The surface that this nanobody covers on PraB, an alkane oxidation protein activator from Rhodanobacteraceae, is made mostly of loops. It offers a pair of leucines, a pair of prolines, several glycines with accessible backbone, and a helical asparagine. No binding was measured here, and every structure and outcome came from computational prediction.

Target sequence: MNGKNVLRLAASLLMIGSIHAHATKIGPAGSPFSATGTMVMRASGAAPTCNVTLSGVVLPDGSQAVINSVSVSGGLLCGNAKVKGLPWSIQAISPWSAFINGVAFDVPPFSRCGPATVNAQWNNNTNTLSVVRQPLGGNCTMETLSISPNPAFIFSDNVPAAATP

Starting nanobody: QVQLVESGGGLVQAGGSLRLSCAASGFIFPIKVVYWYRQAPGKEREWVAAISMRKPEDEYADSVKGRFTISRDNAKNTVYLQMNSLKPEDTAVYYCYVKRRGSYWGQGTQVTVSA

Backbone model:
Amino acid sequence: MNGKNVLRLAASLLMIGSIHAHATKIGPAGSPFSATGTMVMRASGAAPTCNVTLSGVVLPDGSQAVINSVSVSGGLLCGNAKVKGLPWSIQAISPWSAFINGVAFDVPPFSRCGPATVNAQWNNNTNTLSVVRQPLGGNCTMETLSISPNPAFIFSDNVPAAATP
Amino acid sequence: QVQLVESGGGLVQAGGSLRLSCAASGFIFPIKVVYWYRQAPGKEREWVAAISMRKPEDEYADSVKGRFTISRDNAKNTVYLQMNSLKPEDTAVYYCYVKRRGSYWGQGTQVTVSA
Repeated sequence: MNGKNVLRLAASLLMIGSIHAHATKIGPAGSPFSATGTMVMRASGAAPTCNVTLSGVVLPDGSQAVINSVSVSGGLLCGNAKVKGLPWSIQAISPWSAFINGVAFDVPPFSRCGPATVNAQWNNNTNTLSVVRQPLGGNCTMETLSISPNPAFIFSDNVPAAATP
Repeated sequence: QVQLVESGGGLVQAGGSLRLSCAASGFIFPIKVVYWYRQAPGKEREWVAAISMRKPEDEYADSVKGRFTISRDNAKNTVYLQMNSLKPEDTAVYYCYVKRRGSYWGQGTQVTVSA
């Protein structure tokens, strides 16, 4: 008569299911960062390639990288866009994927792009966050993004507390 | 009072040429970039070309590259759009635009290209 062992086995089976849903974290936690690269954004009949710099801080718990500043530069069209809706955030979903939340731009003549959540791919080996063809709303599309943070990010899964030895 | 005035539009047969002008006046701060946009009936306004007023830089939309040439005359505060090898799909109202502590549009000039 040991109902505690049966209850532990049932809880372990439920916790095994929960292990597949553990939170992915961004390191280095608490670190300020600057991510640079290129973006192609389609709006108003144009899709220029622009240099982009995102700056911010990884939260102390690694749950998000908060983007406090975005600059867009390069060709003549790139200075025309206005960044909106800051702060944005990067949220790791898995060791190879992320959301970029809150993405928004005003683009002449009348395009209001976003706010939108953008699906992104992450690669620990290349230290690159990339986007391929993500809608922003307002007839706007992020055709590409390729940025690399400094210091480099590491996306890693946490071990759930119930699975810790 | 800030003004942008386009001129030089008209009716032309396909394969023909037109030269548009955008004369700027009344700006307190020097203009940095002048943009041309166009709007065909039932379509959104789209970018065509841009020129820096300070640097030897210009850019063109893919649909007009090789056919259109943007140029400037800083003494007259005027920008020109030379449009060659015109096609019926170039039919639109053409607007000049300046962003300088505000957004400024001209009234537009009609370009109609017949087959």

Residues are numbered sequentially along each chain, without an antibody numbering scheme. In the starting model, binder residues V33, Y35, A50, E57 and E59 gathered around target L76. The binder's framework did much of the rest, with W47 against the target loop from S44 to A46, and Y37, R45 and W105 against target P109.

The first step combined K99->Y and R101->G in CDR3, and predicted affinity rose sharply relative to the start. Binder K99 had only grazed target N80 and K82, whereas the tyrosine lay against N80 and P108 and hydrogen-bonded to K82. Position 101 had no steady contact either way. Binder Y35 also gained a hydrogen bond to target N80, and the backbone bond from binder W47 moved from target S44 to G45. A ring plausibly suited the proline better than a flexible, charged chain, though the pair was not separated here. This variant became the current lead.

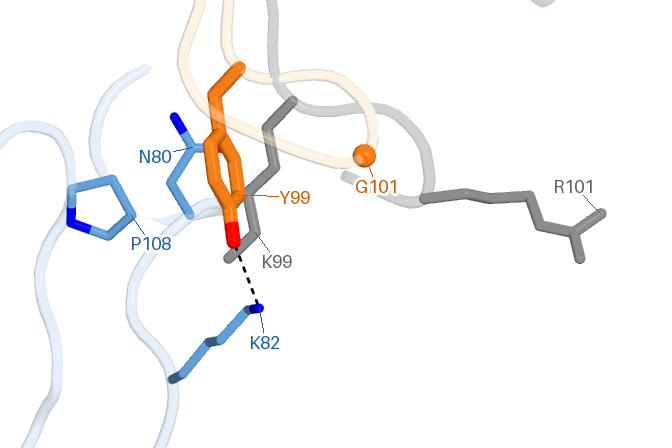
K99->Y and R101->G near target N80, K82 and P108, with old side chains in gray, new ones in orange and target residues in blue. Throughout, dashed lines are the polar contacts of just the one model drawn; a bond that most other predictions lack is treated as absent in the text.

With Y35->F, E59->L, Y97->G and Y99->G together, predicted binding went down steeply. The pose shifted, and binder F35 sat against target P109, without the tyrosine's hydrogen bonds to N80 and the L76 backbone. Binder L59 lost the glutamate's bond to that same backbone, while the glycines gave up the ring contacts with the target prolines. No single loss could be blamed, and the lead was kept.

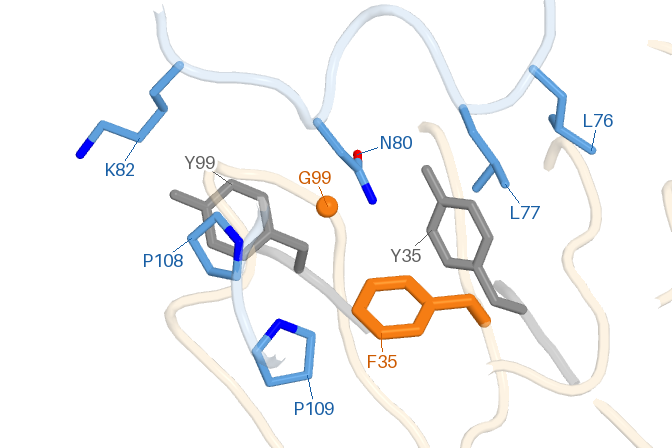
Y35->F and Y99->G, shown with target L76, L77, N80, K82, P108 and P109.

The Y99->K variant, modelled with the target, appeared to be a far weaker binder. The restored lysine merely brushed target N80, the contacts with P108 and K82 vanished, and binder W47 returned to target S44. Since G101 was still present, this isolated the tyrosine as important to the first gain, and Y99 stayed.

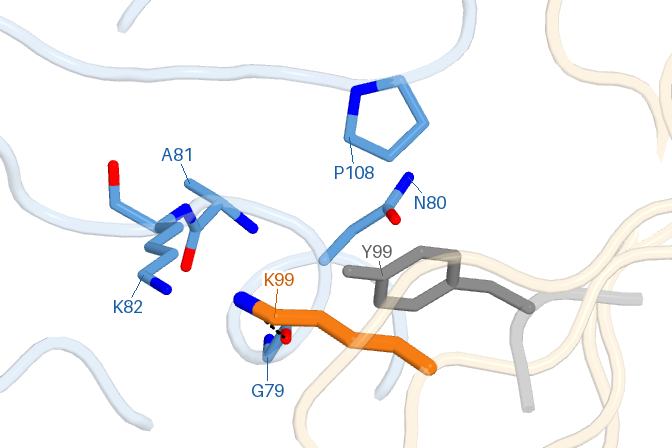
Y99->K beside target G79, N80, A81, K82 and P108.

The variant carrying Y35->P, A50->L, D58->G and Y99->I was predicted to bind much more weakly than the current lead. It could not be placed reliably on the target, so its contacts were unreadable. Proline may have disturbed the binder's strand, or leucine may have crowded target L76 where alanine had fitted. The set was dropped.

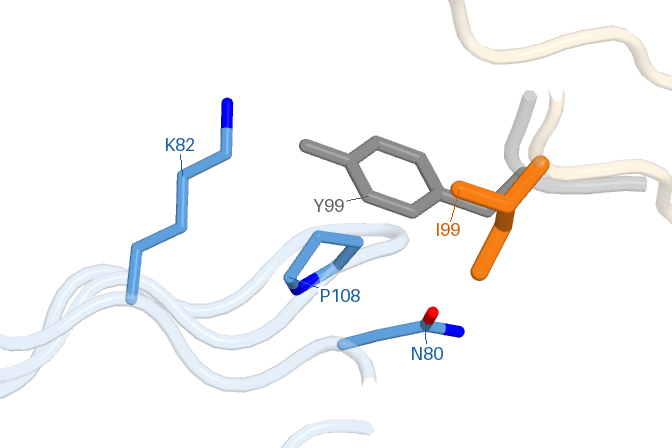
Y99->I, laid onto the earlier design's pose, with target N80, K82 and P108.

When Y99->L was introduced alone, modelled binding weakened greatly. Leucine still reached target N80 and P108, but the hydrogen bond to K82 went, as did the backbone bond between binder W47 and target G45. Hydrophobic contact alone was apparently insufficient, and the tyrosine was retained.

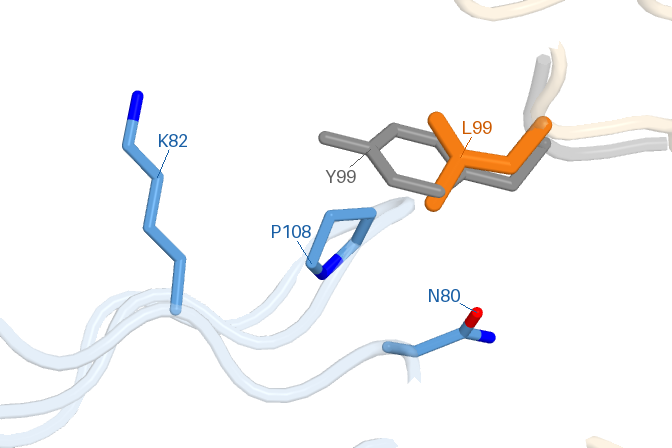
Y99->L with target N80, K82 and P108.

Next came E57->K in CDR2, which raised predicted affinity over the current lead. Both side chains rested against target L76, so the contacts did not explain the gain. Lysine's longer hydrocarbon stem or its opposite charge may have suited this spot. K57 was carried forward in the new lead.

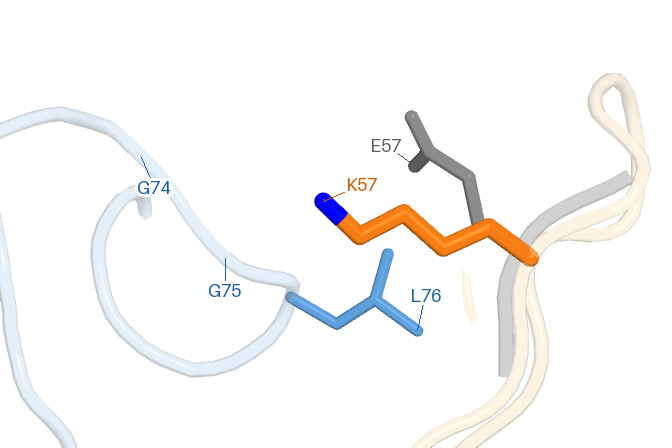
E57->K next to target G74, G75 and L76.

With D58->T, computed binding stayed about where it was. Aspartate and threonine each only skimmed target L76, suggesting that this binder position was peripheral. The lead kept D58.

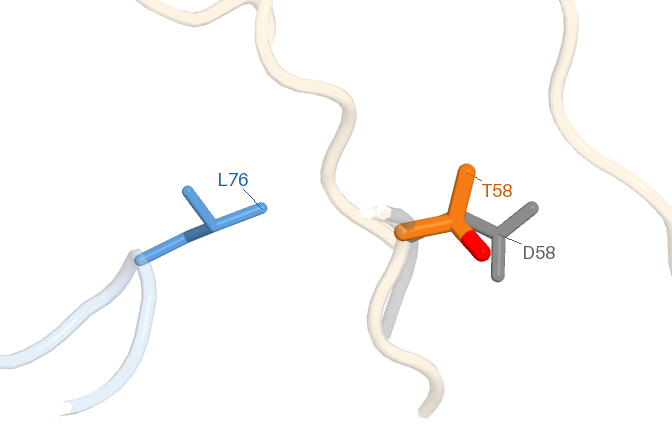
D58->T near target L76.

Modelled in complex, the variant with Y35->V and Y97->M looked like a far weaker binder. No dependable pose emerged. In the lead, binder Y35 had spanned target L76, L77 and N80, and Y97 had rested on P109. Valine presumably lacked the reach and the hydroxyl for the first job, though the methionine may also have contributed. Neither was kept.

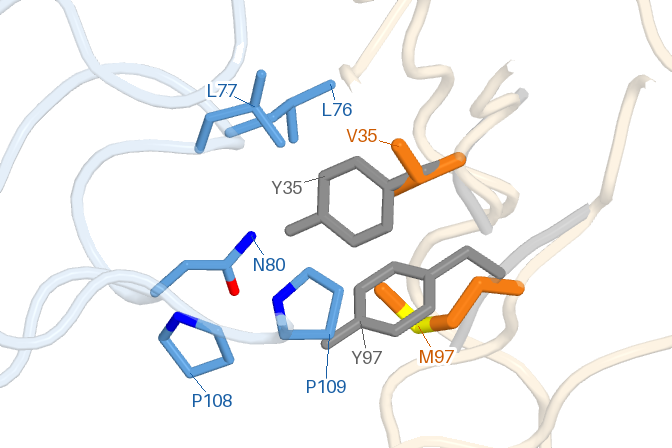
Y35->V and Y97->M, shown with target L76, L77, N80, P108 and P109.

The variant combining R54->T, R100->N, G102->R and S103->N was a stronger predicted binder than the current lead. Positions 54, 100 and 102 made no lasting target contact before or after. Binder S103 had been at the fringe of target P108 and P109, whereas asparagine settled against P109 and hydrogen-bonded to its backbone, as a longer amide side chain can. Binder K57 also picked up a bond to the backbone of target G74. N103 was the most visible explanation but was not isolated, and all four substitutions passed into the new lead.

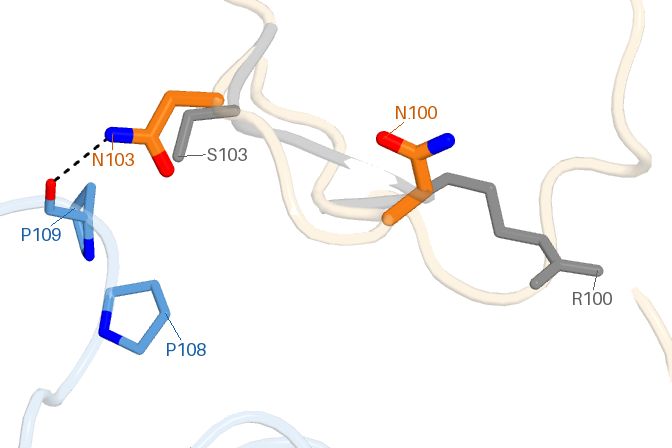
S103->N and R100->N, shown with target P108 and P109.

Introducing V33->I and Y35->N weakened predicted binding substantially. Binder I33 met target L76 as valine had, but N35 hardly reached L77 and made neither of the tyrosine's hydrogen bonds. Binder A50 lost L76, and W47 slipped from target G45 to S44. The likeliest reading was that asparagine, although polar, was too short. The lead was unchanged.

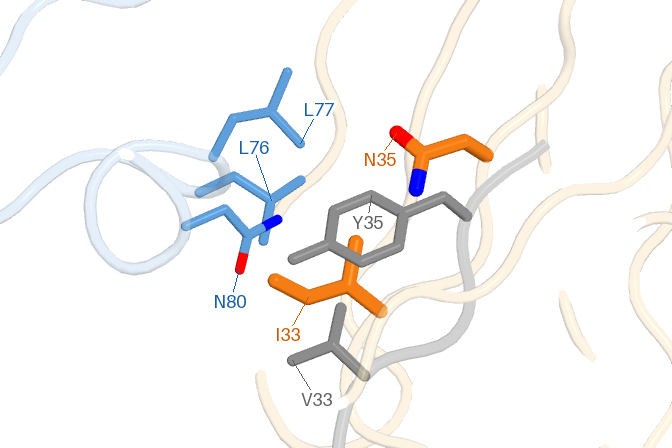
Y35->N and V33->I with target L76, L77 and N80.

The next step brought V33->L, Y35->Q, A50->M and I51->V, and predicted affinity fell far below that of the current lead. The model found no trustworthy placement. All four binder positions had bordered target L76, I51 only marginally. Enlarging V33 and A50 while removing the Y35 ring may have spoiled the fit around that leucine, and the set was discarded.

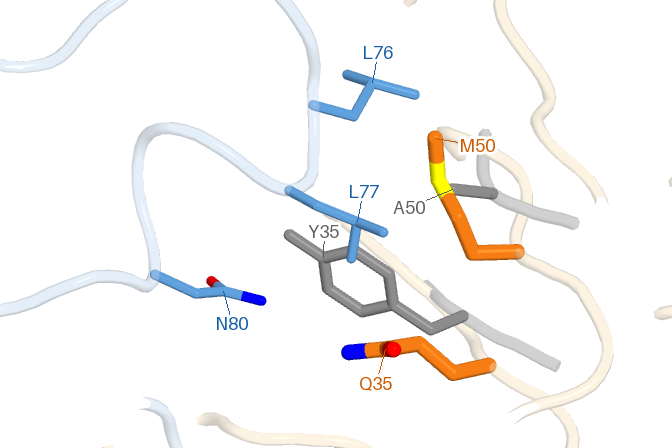
Y35->Q and A50->M, shown with target L76, L77 and N80.

With Y99->H and N103->H, computed binding dropped a long way. Binder H99 hydrogen-bonded to target N80 but lost P108. H103 touched both prolines but lacked the asparagine's bond to the P109 backbone. The new contacts apparently did not make up for the old ones, and the lead stood.

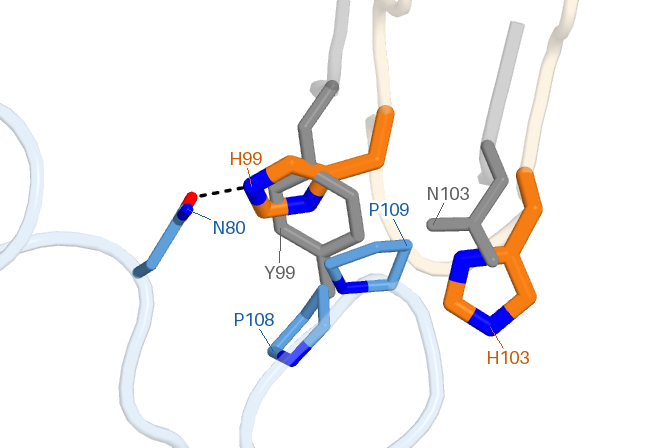
Y99->H and N103->H beside target N80, P108 and P109.

The Y99->P variant seemed a weaker binder in the model. Proline lost target P108 and scarcely met N80. Binder K57 also lost its bond to target G74, and N103 no longer nestled against P109, which suggested that the change was felt across the interface. Y99 was again retained.

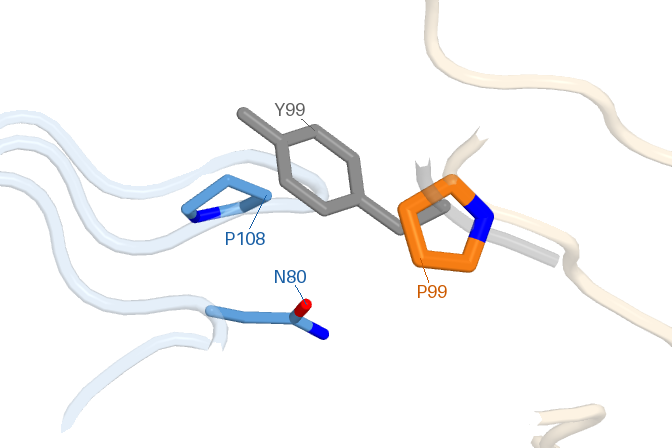
Y99->P with target N80 and P108.

The variant with Y35->L and N103->D was expected to bind less well than the current lead. Binder L35 kept only target L77, losing L76 and N80. D103 remained against target P109 without the backbone hydrogen bond, probably because a carboxylate cannot donate to a carbonyl. Either loss could have mattered, and neither substitution was adopted.

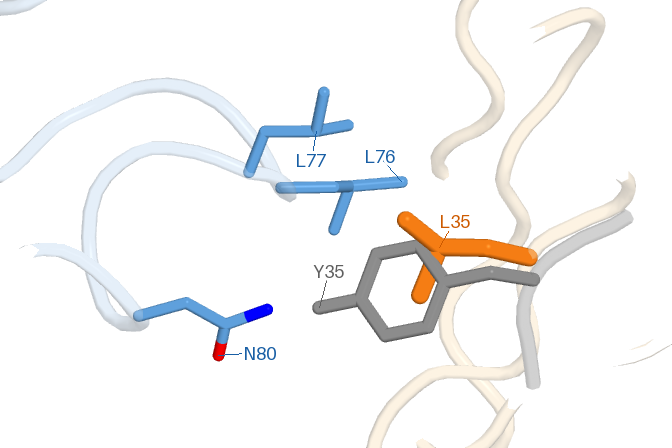
Y35->L with target L76, L77 and N80.

When Y35->F and Y97->T went in together, predicted binding weakened markedly. Binder F35 still lay against target L77 and N80, but without a hydroxyl it bonded to neither N80 nor the L76 backbone. T97 was barely within reach of target P109, and binder Y99 lost N80. New contacts from binder Y37 to target S44 and F110 did not appear to compensate, so the lead remained.

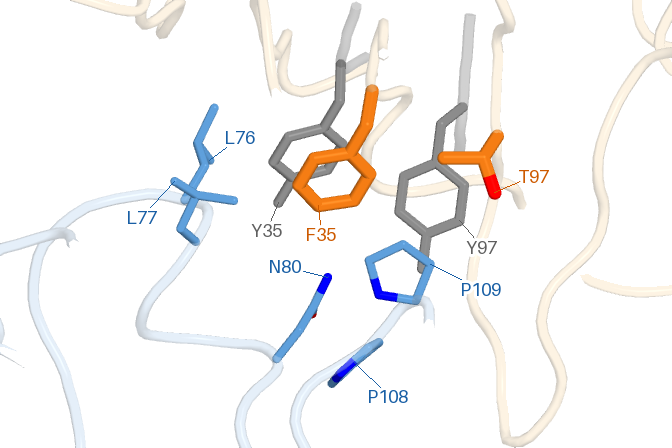
Y35->F and Y97->T, shown with target L76, L77, N80, P108 and P109.

With Y35->F, I51->V, Y97->R and Y99->D, modelled binding went down sharply. Binder F35 held only target L77, and D99 made just glancing contact with N80 and P108. R97 preserved contact with target P109, and V51 stayed marginal to L76. The losses at 35 and 99 were the likelier causes, and this variant was also set aside.

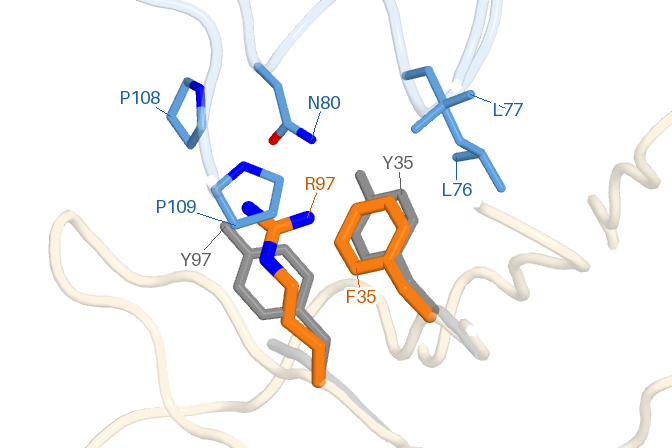
Y35->F and Y97->R, shown with target L76, L77, N80, P108 and P109.

The best design overall was the lead from the ninth step, carrying R54->T, E57->K, K99->Y, R100->N, R101->G, G102->R and S103->N. It was predicted to bind far better than the start, and its interface was modelled with confidence.

Final nanobody: QVQLVESGGGLVQAGGSLRLSCAASGFIFPIKVVYWYRQAPGKEREWVAAISMTKPKDEYADSVKGRFTISRDNAKNTVYLQMNSLKPEDTAVYYCYVYNGRNYWGQGTQVTVSA

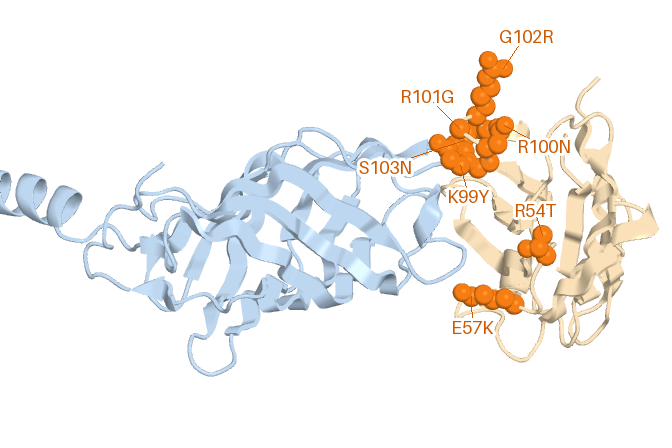
The whole final complex, with the target in pale blue, the binder in pale orange and side chains that differ from the start as orange spheres.

The predictions favored a binder that surrounded target L76 and L77 while hydrogen-bonding to the nearby backbone. Tyrosine at binder position 35 did both and also bonded to target N80. Every variant lacking it fared worse, although it was never changed alone. Around it, the favored arrangement kept V33 and A50 small, E59 bonded to the target L76 backbone, and W47 paired with the backbone of target G45. Lysine was preferred to glutamate at 57, while 58 tolerated threonine.

At target N80 and P108, the predictions favored tyrosine at binder position 99, where lysine, leucine and proline each did worse on their own. Its bond to target K82 was absent from the final model, so the ring's fit may have mattered more. Target P109 was covered by binder Y37, Y97 and W105, with R45 at neighbouring F110, and its backbone seemed to suit a hydrogen-bond donor such as N103. The changes to avoid, on these predictions, were replacing Y35 or Y99 and, less certainly, removing the Y97 ring, losing the donor at 103 or adding bulk at 50.